# Minibinder design against a putative Ruminococcus nitroreductase

The target is a putative nitroreductase TM1586 domain-containing protein from Ruminococcus, possibly a single domain of it.

Target sequence: MTDVFKLIKERKSVRTFNDEEVTPQHRDEIMQFAHSIKTPYGIDIQVRILDGGMHGLTSPVIVGTDTFIAGKVKRLPHAEEAFGYFFEQLVLHIQEMGLRTTWIAGTMNRKAFEEAMEVDEDEVMPCMSPLGTAAAKKSVRETMMRAGIRADTRKKFSEIFFDGSTDMPLTESRYPELTEILKAVQLAPSAVNKQPWRVIVNENGVYFYMKHDKGYIDSKGWDMQKIDMGIALSHFALCAEQNGLNTKFSLEDPELKANGLEFVAGFLLDGGQNEEY

Starting minibinder: SPFLKGRFKVEDEKIRLKFVEADSRLYELLTEEEPDKEKVDELLDELKSLGKEVEDEDILKLVKYMKKKLKEGEYEKVMKAAQDLVPYVFPTVY

Here is the predicted structure of the unmutated complex.
């Protein structure tokens, strides 16, 4: 069993790759793992590994690899959250294999990727990633991108985790069994490092709200920040499972005081679960 | 950023990628030991032209600032402005 906390702590977006091959064995293992992934949303994500050199696939922010991995999903309620939840698990497994990635949603020639993925009218391809082995030294372009979004920083724990309502910042001692898991959520990647998650914790559950910036909704109607929420949810779920924390995924709005934030999903703890089953 | 207060409203993928490419090249030139001022200025003209095409006043003000700082020899301020453009025109960078 892999240590998910270590994978999350070591996770970095990588945009500069050396010339080591992504082997057929790597590709087979990635695809096998992808087919095994499930989400609590019951929505399938289709994944392909793409060879960009022969298909005109480009990104101005990637150096050194022509191998990409992309996903597509049906346009369904919660498709974006399901995609983020799914693809982050794949990203973490790829990292465990010794390969590296970065989430890309907009800095690519999207139409070429959509054609390579054979995206239908009822589907969306929100994100893709380059795939390869990290170069020893970051490109100047990668250094710029990281500095521009302040990639190595995160909002304070007290800015994103709350005790019962958004009026009360959570202390690290309040639910000590959750603190390590919540810190793994804090480390999740997000578009432009916006960290849209605001998490309310009480004795019944861990409830994910979104500080929604509708400027991140694509003109074709898919929502980048909902993908980010899916990423954060996956960090919680993987870490809770590793620690043996009993949780139940729930889409039921707990109606907590959230100062206008949008409810996304929750993880019910033992005290919040109906044990009828 | 004191300049990039609005929202970048460009939907055209090809135009967005032109901003990304120009900003990236600008930053690359500015990190050379002796930046080529003429080439930097040409890239600032490209960003200005793109800003006019999409009618983004915030970008035009930023470019005007960068041209002034370039003339004053304040390369670090030009680099900072190029970095600030990242979260504005690259709204999907992780």
């Amino acid at each position: 069993m892999t240590d998910v906390f270590k994978l999350i702590k070591e996770r970095k977006s990588v945009r500069t790759f050396n010339d080591e091959e992504v082997t057929p064995q790597h590709r087979d293992e990635i695809m096998q793992f992808a087919h095994s992934i499930k989400t609590p949303y019951g929505i399938d994500i289709q994944v392909r590994i793409l060879d960009g050199g022969m298909h005109g696939l480009t990104s101005p922010v990637i150096v050194g690899t022509d191998t990409f991995i992309a996903g597509k999903v049906k346009r369904l309620p919660h498709a974006e959250e399901a995609f983020g939840y799914f693809f982050e698990q794949l990203v973490l497994h790829i990292q465990e294999m010794g390969l590296r990635t970065t989430w890309i949603a907009g800095t690519m020639n999207r139409k070429a990727f959509e054609e390579a993925m054979e995206v239908d009218e009822d589907e969306v391809m929100p994100c893709m990633s380059p795939l390869g082995t990290a170069a020893a030294k970051k490109s100047v372009r990668e250094t710029m991108m990281r500095a521009g979004i302040r990639a190595d920083t995160r909002k304070k724990f007290s800015e994103i985790f709350f005790d019962g309502s958004t009026d009360m910042p959570l202390t690290e001692s309040r639910y000590p069994e959750l603190t390590e898991i919540l810190k793994a959520v804090q480390l999740a990647p997000s578009a432009v490092n916006k960290q849209p998650w605001r998490v309310i914790v009480n004795e019944n559950g861990v409830y994910f709200y979104m500080k929604h910036d509708k400027g991140y909704i694509d003109s074709k109607g898919w929502d980048m920040q909902k993908i980010d929420m899916g990423i954060a949810l996956s960090h919680f779920a993987l870490c809770a499972e590793q620690n043996g924390l009993n949780t139940k995924f729930s889409l039921e709005d707990p109606e907590l005081k959230a100062n206008g934030l949008e409810f996304v999903a929750g993880f019910l703890l033992d005290g919040g679960q109906n044990e009828e089953y | 950023s004191p300049f990039l207060k609005g929202r970048f409203k460009v939907e055209d993928e090809k135009i967005r990628l032109k901003f990304v490419e120009a900003d990236s090249r600008l930053y690359e030139l500015l990190t050379e030991e002796e930046p080529d001022k003429e080439k930097v200025d040409e890239l600032l003209d490209e960003l200005k032209s793109l800003g006019k095409e999409v009618e983004d006043e915030d970008i035009l003000k930023l470019v005007k600032y960068m041209k002034k700082k370039l003339k004053e020899g304040e390369y670090e301020k030009v680099m900072k402005a190029a970095q600030d453009l990242v979260p504005y025109v690259f709204p999907t960078v992780y």

Every structure and binding effect described here is computed, not measured.

## 1. Pro87→Arg

Pro87, in the binder's fourth helix, grazes the target's Gly148 and Val192. With Pro87→Arg in place, predicted binding falls, so the starting design remains the incumbent, the best design so far. The variant has no reliable pose from which to read contacts. A long, charged side chain probably suits this nonpolar spot poorly.

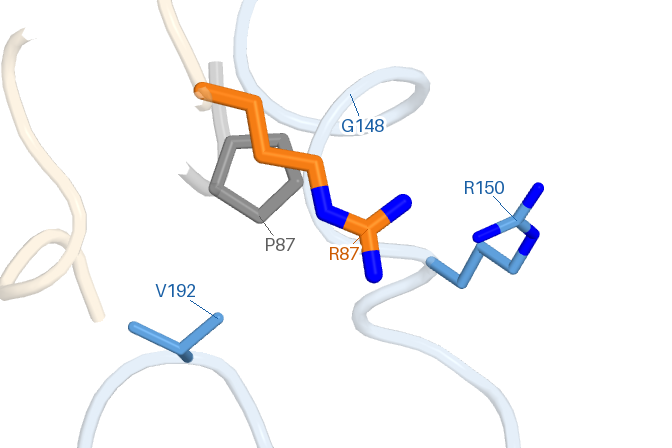
Pro87→Arg near the target's Gly148, Arg150 and Val192, with the old side chain gray, the new one orange and target residues blue. Dashes in these pictures mark polar contacts in a single prediction; the discussion ignores those that don't recur across predictions.

## 2. Glu13→Met

Glu13, in the binder's first helix, rests against the target's Asn109 and Arg110 and hydrogen-bonds to the Arg110 backbone. There is reason to expect that Glu13→Met makes binding weaker, and the mutation is dropped. The variant cannot be placed with confidence, but losing the carboxylate that accepts the hydrogen bond is a plausible cause.

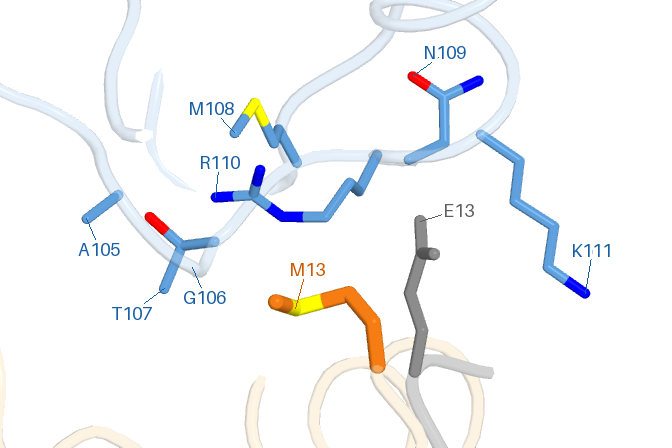
Glu13→Met overlaid on the earlier design's pose, beside the target's Ala105 to Lys111.

## 3. Tyr27→Gln

Tyr27, also in the first helix, lies against the target's Val140 and Met144. With Tyr27→Gln in place, the binder is predicted to underperform the incumbent, which stays. No trustworthy pose emerges. Glutamine likely covers these hydrophobic side chains less well than an aromatic ring does.

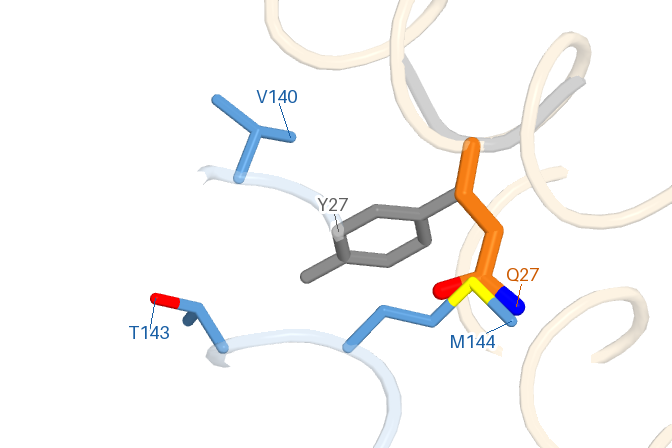
Tyr27→Gln overlaid on the earlier design's pose, with the target's Val140, Thr143 and Met144.

## 4. Pro87→Val

This variant returns to Pro87 and its light contact with the target's Gly148 and Val192. With Pro87→Val in place, predicted binding rises, and the variant becomes the incumbent.

Val87 packs against those residues where proline only brushed them. Nearby, the binder's Pro91 gains contact with the target's Tyr216, while its Phe90 gains Gly106 and loses Met145. A compact, branched hydrophobe seems to fill this space better than proline, without the length or charge of arginine.

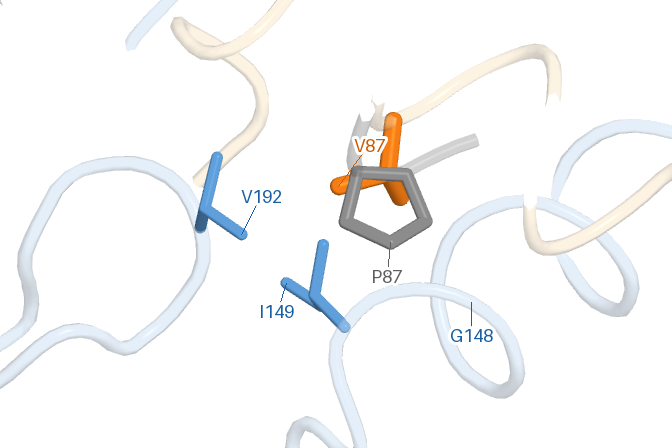
Pro87→Val beside the target's Gly148, Ile149 and Val192.

## 5. Val93→Leu

Val93, in the binder's C-terminal loop, packs against the target's Met145 and Ile149 and forms a backbone-to-backbone hydrogen bond with Val192. There is reason to expect that Val93→Leu strengthens binding, and it joins Val87 in the incumbent.

Leu93 keeps the same partners and the hydrogen bond, so the contacts do not clearly explain the gain. Its longer reach may fill the hydrophobic site more snugly. The binder's Lys80 also no longer sits close to the target's Arg150, which may ease repulsion between like charges.

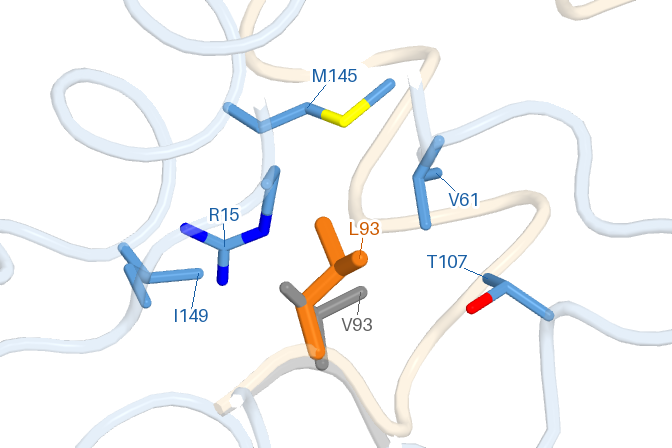
Val93→Leu among the target's Arg15, Val61, Thr107, Met145 and Ile149.

## 6. Ala82→Leu

Ala82, in the fourth helix, makes only glancing contact with the target's Met144. With Ala82→Leu in place, the modelled binder appears to underperform the incumbent, so alanine stays.

Leu82 finds no consistent partner on the target, and the binder's Val86 loses contact with Met144. The extra bulk may disturb neighboring packing while adding no interface of its own.

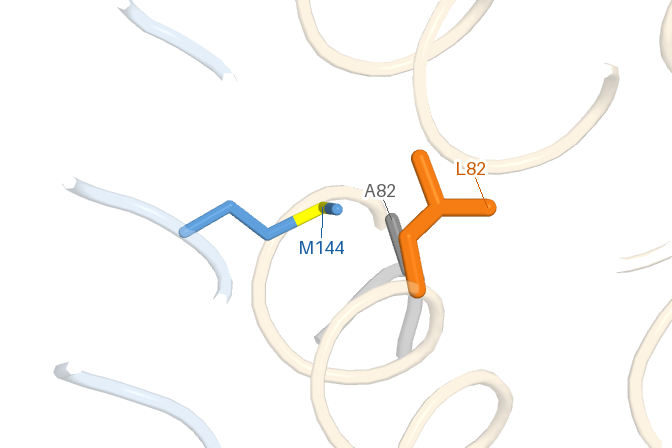
Ala82→Leu near the target's Met144.

## 7. Tyr27→Phe

This mutation removes the hydroxyl from the binder's Tyr27, which covers the target's Val140 and Met144. With Tyr27→Phe in place, computed binding falls, and the incumbent stands.

Phe27 touches the same residues, so the contacts leave the loss unexplained. The hydroxyl may contribute by giving the ring a polar edge toward solvent.

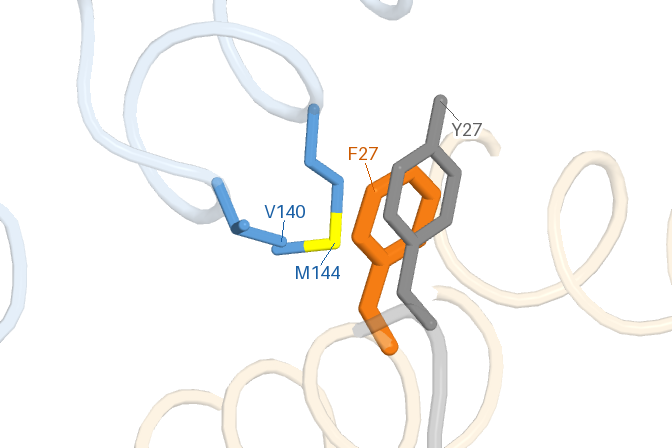
Tyr27→Phe against the target's Val140 and Met144.

## 8. Tyr27→Trp

Here a larger ring system replaces the binder's Tyr27 over the target's Val140 and Met144. There is reason to expect that Tyr27→Trp makes binding much weaker, and it is not kept.

Trp27 retains the same partners, so again the contacts offer no explanation. Together with glutamine and phenylalanine, this suggests a site that favors tyrosine's particular size and polarity over aromatic character alone.

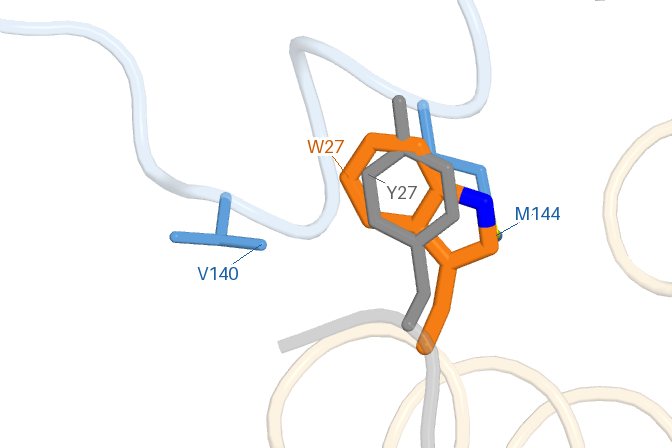
Tyr27→Trp against the target's Val140 and Met144.

## 9. Val87→Ala

In the incumbent, Val87 sits against the target's Gly148, Ile149 and Val192. With Val87→Ala in place, the binder is predicted to fall far short of the incumbent, so valine stays.

The variant's pose is too uncertain to interpret. Alanine is probably too small to bridge these residues, which fits valine also being favored over the lightly touching proline and the long, charged arginine.

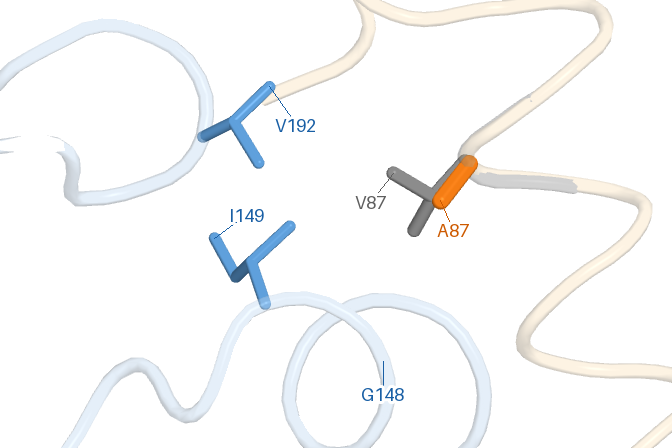
Val87→Ala overlaid on the earlier design's pose, with the target's Gly148, Ile149 and Val192.

## 10. Val20→Phe

Val20, in the incumbent's first helix, only just reaches the target's Pro60 and Met145. With Val20→Phe in place, predicted binding rises sharply. The new incumbent carries Phe20, Val87 and Leu93.

Phe20 packs against Pro60, Val61 and Met145, and the binder's Gln83 gains contact with the target's Met144. The ring likely fills a hydrophobic hollow that valine leaves mostly empty, spanning the gap between a target loop and a target helix.

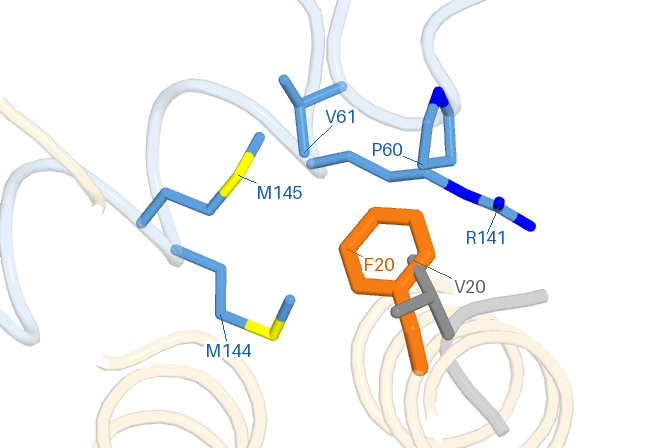
Val20→Phe among the target's Pro60, Val61, Arg141, Met144 and Met145.

## 11. Tyr27→Phe

The mutation now comes in a binder that has Phe20, with Tyr27 still resting on the target's Val140 and Met144. There is reason to expect that Tyr27→Phe weakens binding here too, and tyrosine is retained.

The partners are again unchanged and do not reveal why. The repeat suggests that the preference for the hydroxyl holds with either valine or phenylalanine at position 20.

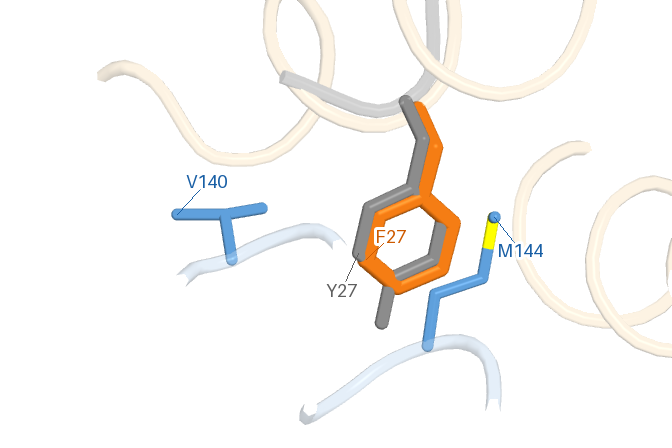
Tyr27→Phe with the target's Val140 and Met144.

## 12. Pro91→Ile

Pro91, in the C-terminal loop, lightly touches the target's Ala191, Val192, Tyr216 and Met224. With Pro91→Ile in place, the binder appears in the prediction to underperform the incumbent, which is unchanged.

Ile91 trades Met224 for Gly215, but its contacts remain faint. Proline restricts the backbone and may hold the loop in a useful shape, a benefit that isoleucine gives up without packing any better.

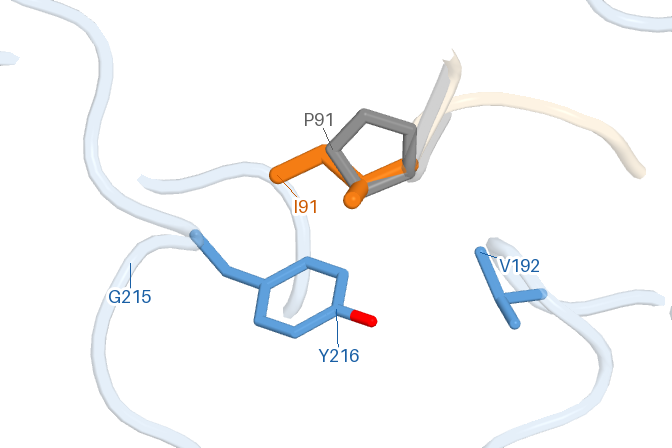
Pro91→Ile near the target's Val192, Gly215 and Tyr216.

## 13. Thr92→Val

The binder's Thr92 packs against the target's Ala105, Gly106 and Met224 and hydrogen-bonds to the Gly106 backbone. With Thr92→Val in place, predicted binding falls, and threonine stays.

Val92 still meets Gly106 and Met224 but loses Ala105 and the hydrogen bond. The binder's Val87 also slips off the target's Val192. Since valine has nearly threonine's shape, the missing hydroxyl is the likely cause.

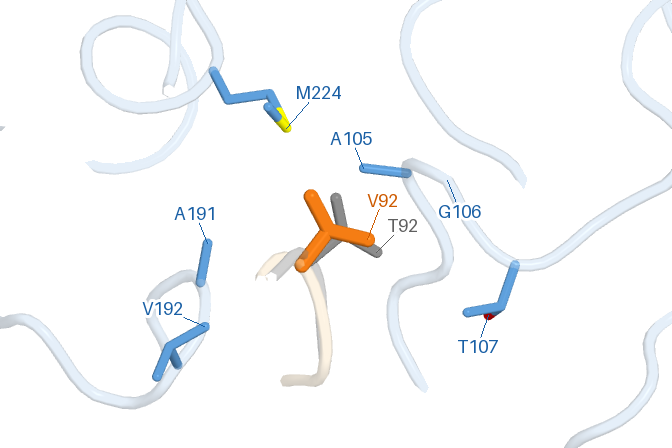
Thr92→Val among the target's Ala105, Gly106, Thr107, Ala191, Val192 and Met224.

## 14. Glu11→Leu

Glu11, in the loop before the incumbent's first helix, hydrogen-bonds to the target's Ser219. There is reason to expect that Glu11→Leu makes binding weaker, and it is set aside.

Leu11 makes no lasting contact with the target. The binder's Phe8 picks up the target's Gly215 and Tyr216, while its Arg7 leaves Gly215 and its Lys80 returns to the vicinity of the like-charged Arg150. The new packing apparently does not make up for these changes and the lost hydrogen bond.

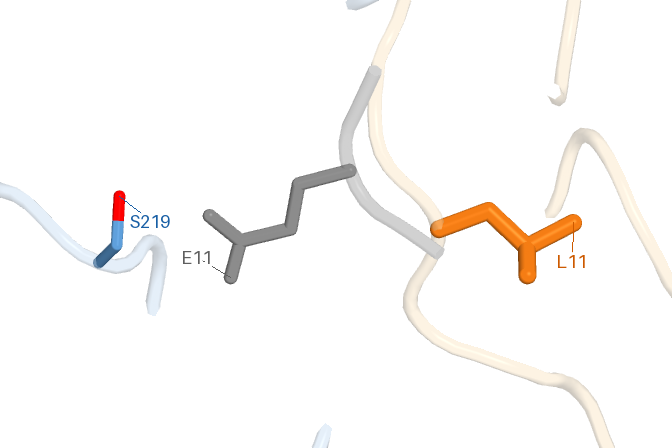
Glu11→Leu near the target's Ser219.

## 15. Glu28→Asn

Glu28, in the first helix, packs against the target's Val140 and Arg141 and forms a salt bridge with the arginine. With Glu28→Asn in place, the binder is expected to underperform the incumbent, so glutamate stays.

Asn28 keeps only Val140. The target's Arg141 also loses contact with the binder's Ser24 and meets Phe20 instead. The shorter, neutral amide cannot form the salt bridge, which probably accounts for the loss.

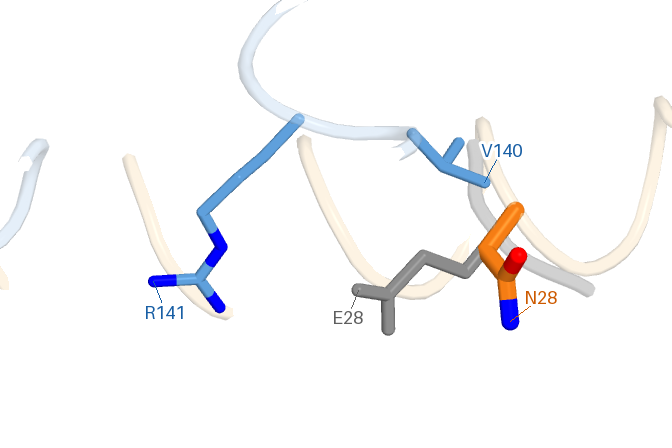
Glu28→Asn beside the target's Val140 and Arg141.

## The final design

The best design overall is variant 10, carrying Val20→Phe, Pro87→Val and Val93→Leu. It is predicted to bind far better than the starting design, with a confidently modelled interface.

Final sequence: SPFLKGRFKVEDEKIRLKFFEADSRLYELLTEEEPDKEKVDELLDELKSLGKEVEDEDILKLVKYMKKKLKEGEYEKVMKAAQDLVVYVFPTLY

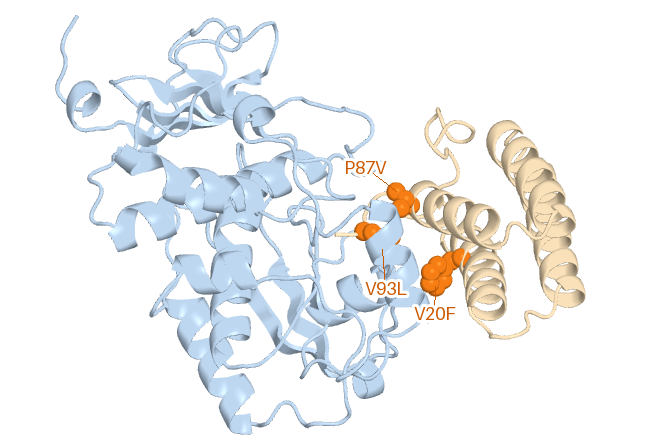
The final complex, with the target pale blue, the binder pale orange and the side chains that differ from the start as orange spheres.

## What this target wants from a binder

The predictions favor hydrophobic side chains sized to their sites. Binder position 20 suits phenylalanine against the target's Pro60, Val61 and Met145. Position 87 suits valine against Gly148, Ile149 and Val192, and position 93 suits leucine against Met145 and Ile149. Over Val140 and Met144, position 27 does best with tyrosine.

They also favor keeping the polar partners: the binder's Thr92 with the target's Gly106 backbone, Glu11 with Ser219, and Glu28 with Arg141. Glu13 is preferred to methionine, although it is not among the final design's contacts.

Other binder residues support the modelled interface but are untested. Glu21 pairs with the target's Arg141, Val86 packs against Met144 and Met145, and Phe90 against Pro60, Val61 and Thr107. Tyr94 lies against Trp103 and Pro189 to Ala191 and hydrogen-bonds to Asp228.

The predictions argue against arginine or alanine at 87, tryptophan at 27, and removing hydrogen-bonding or salt-bridging groups. A light contact does not always mean room to grow: a larger hydrophobe is favored at 20, but Ala82 and Pro91 fare better than their bulkier replacements.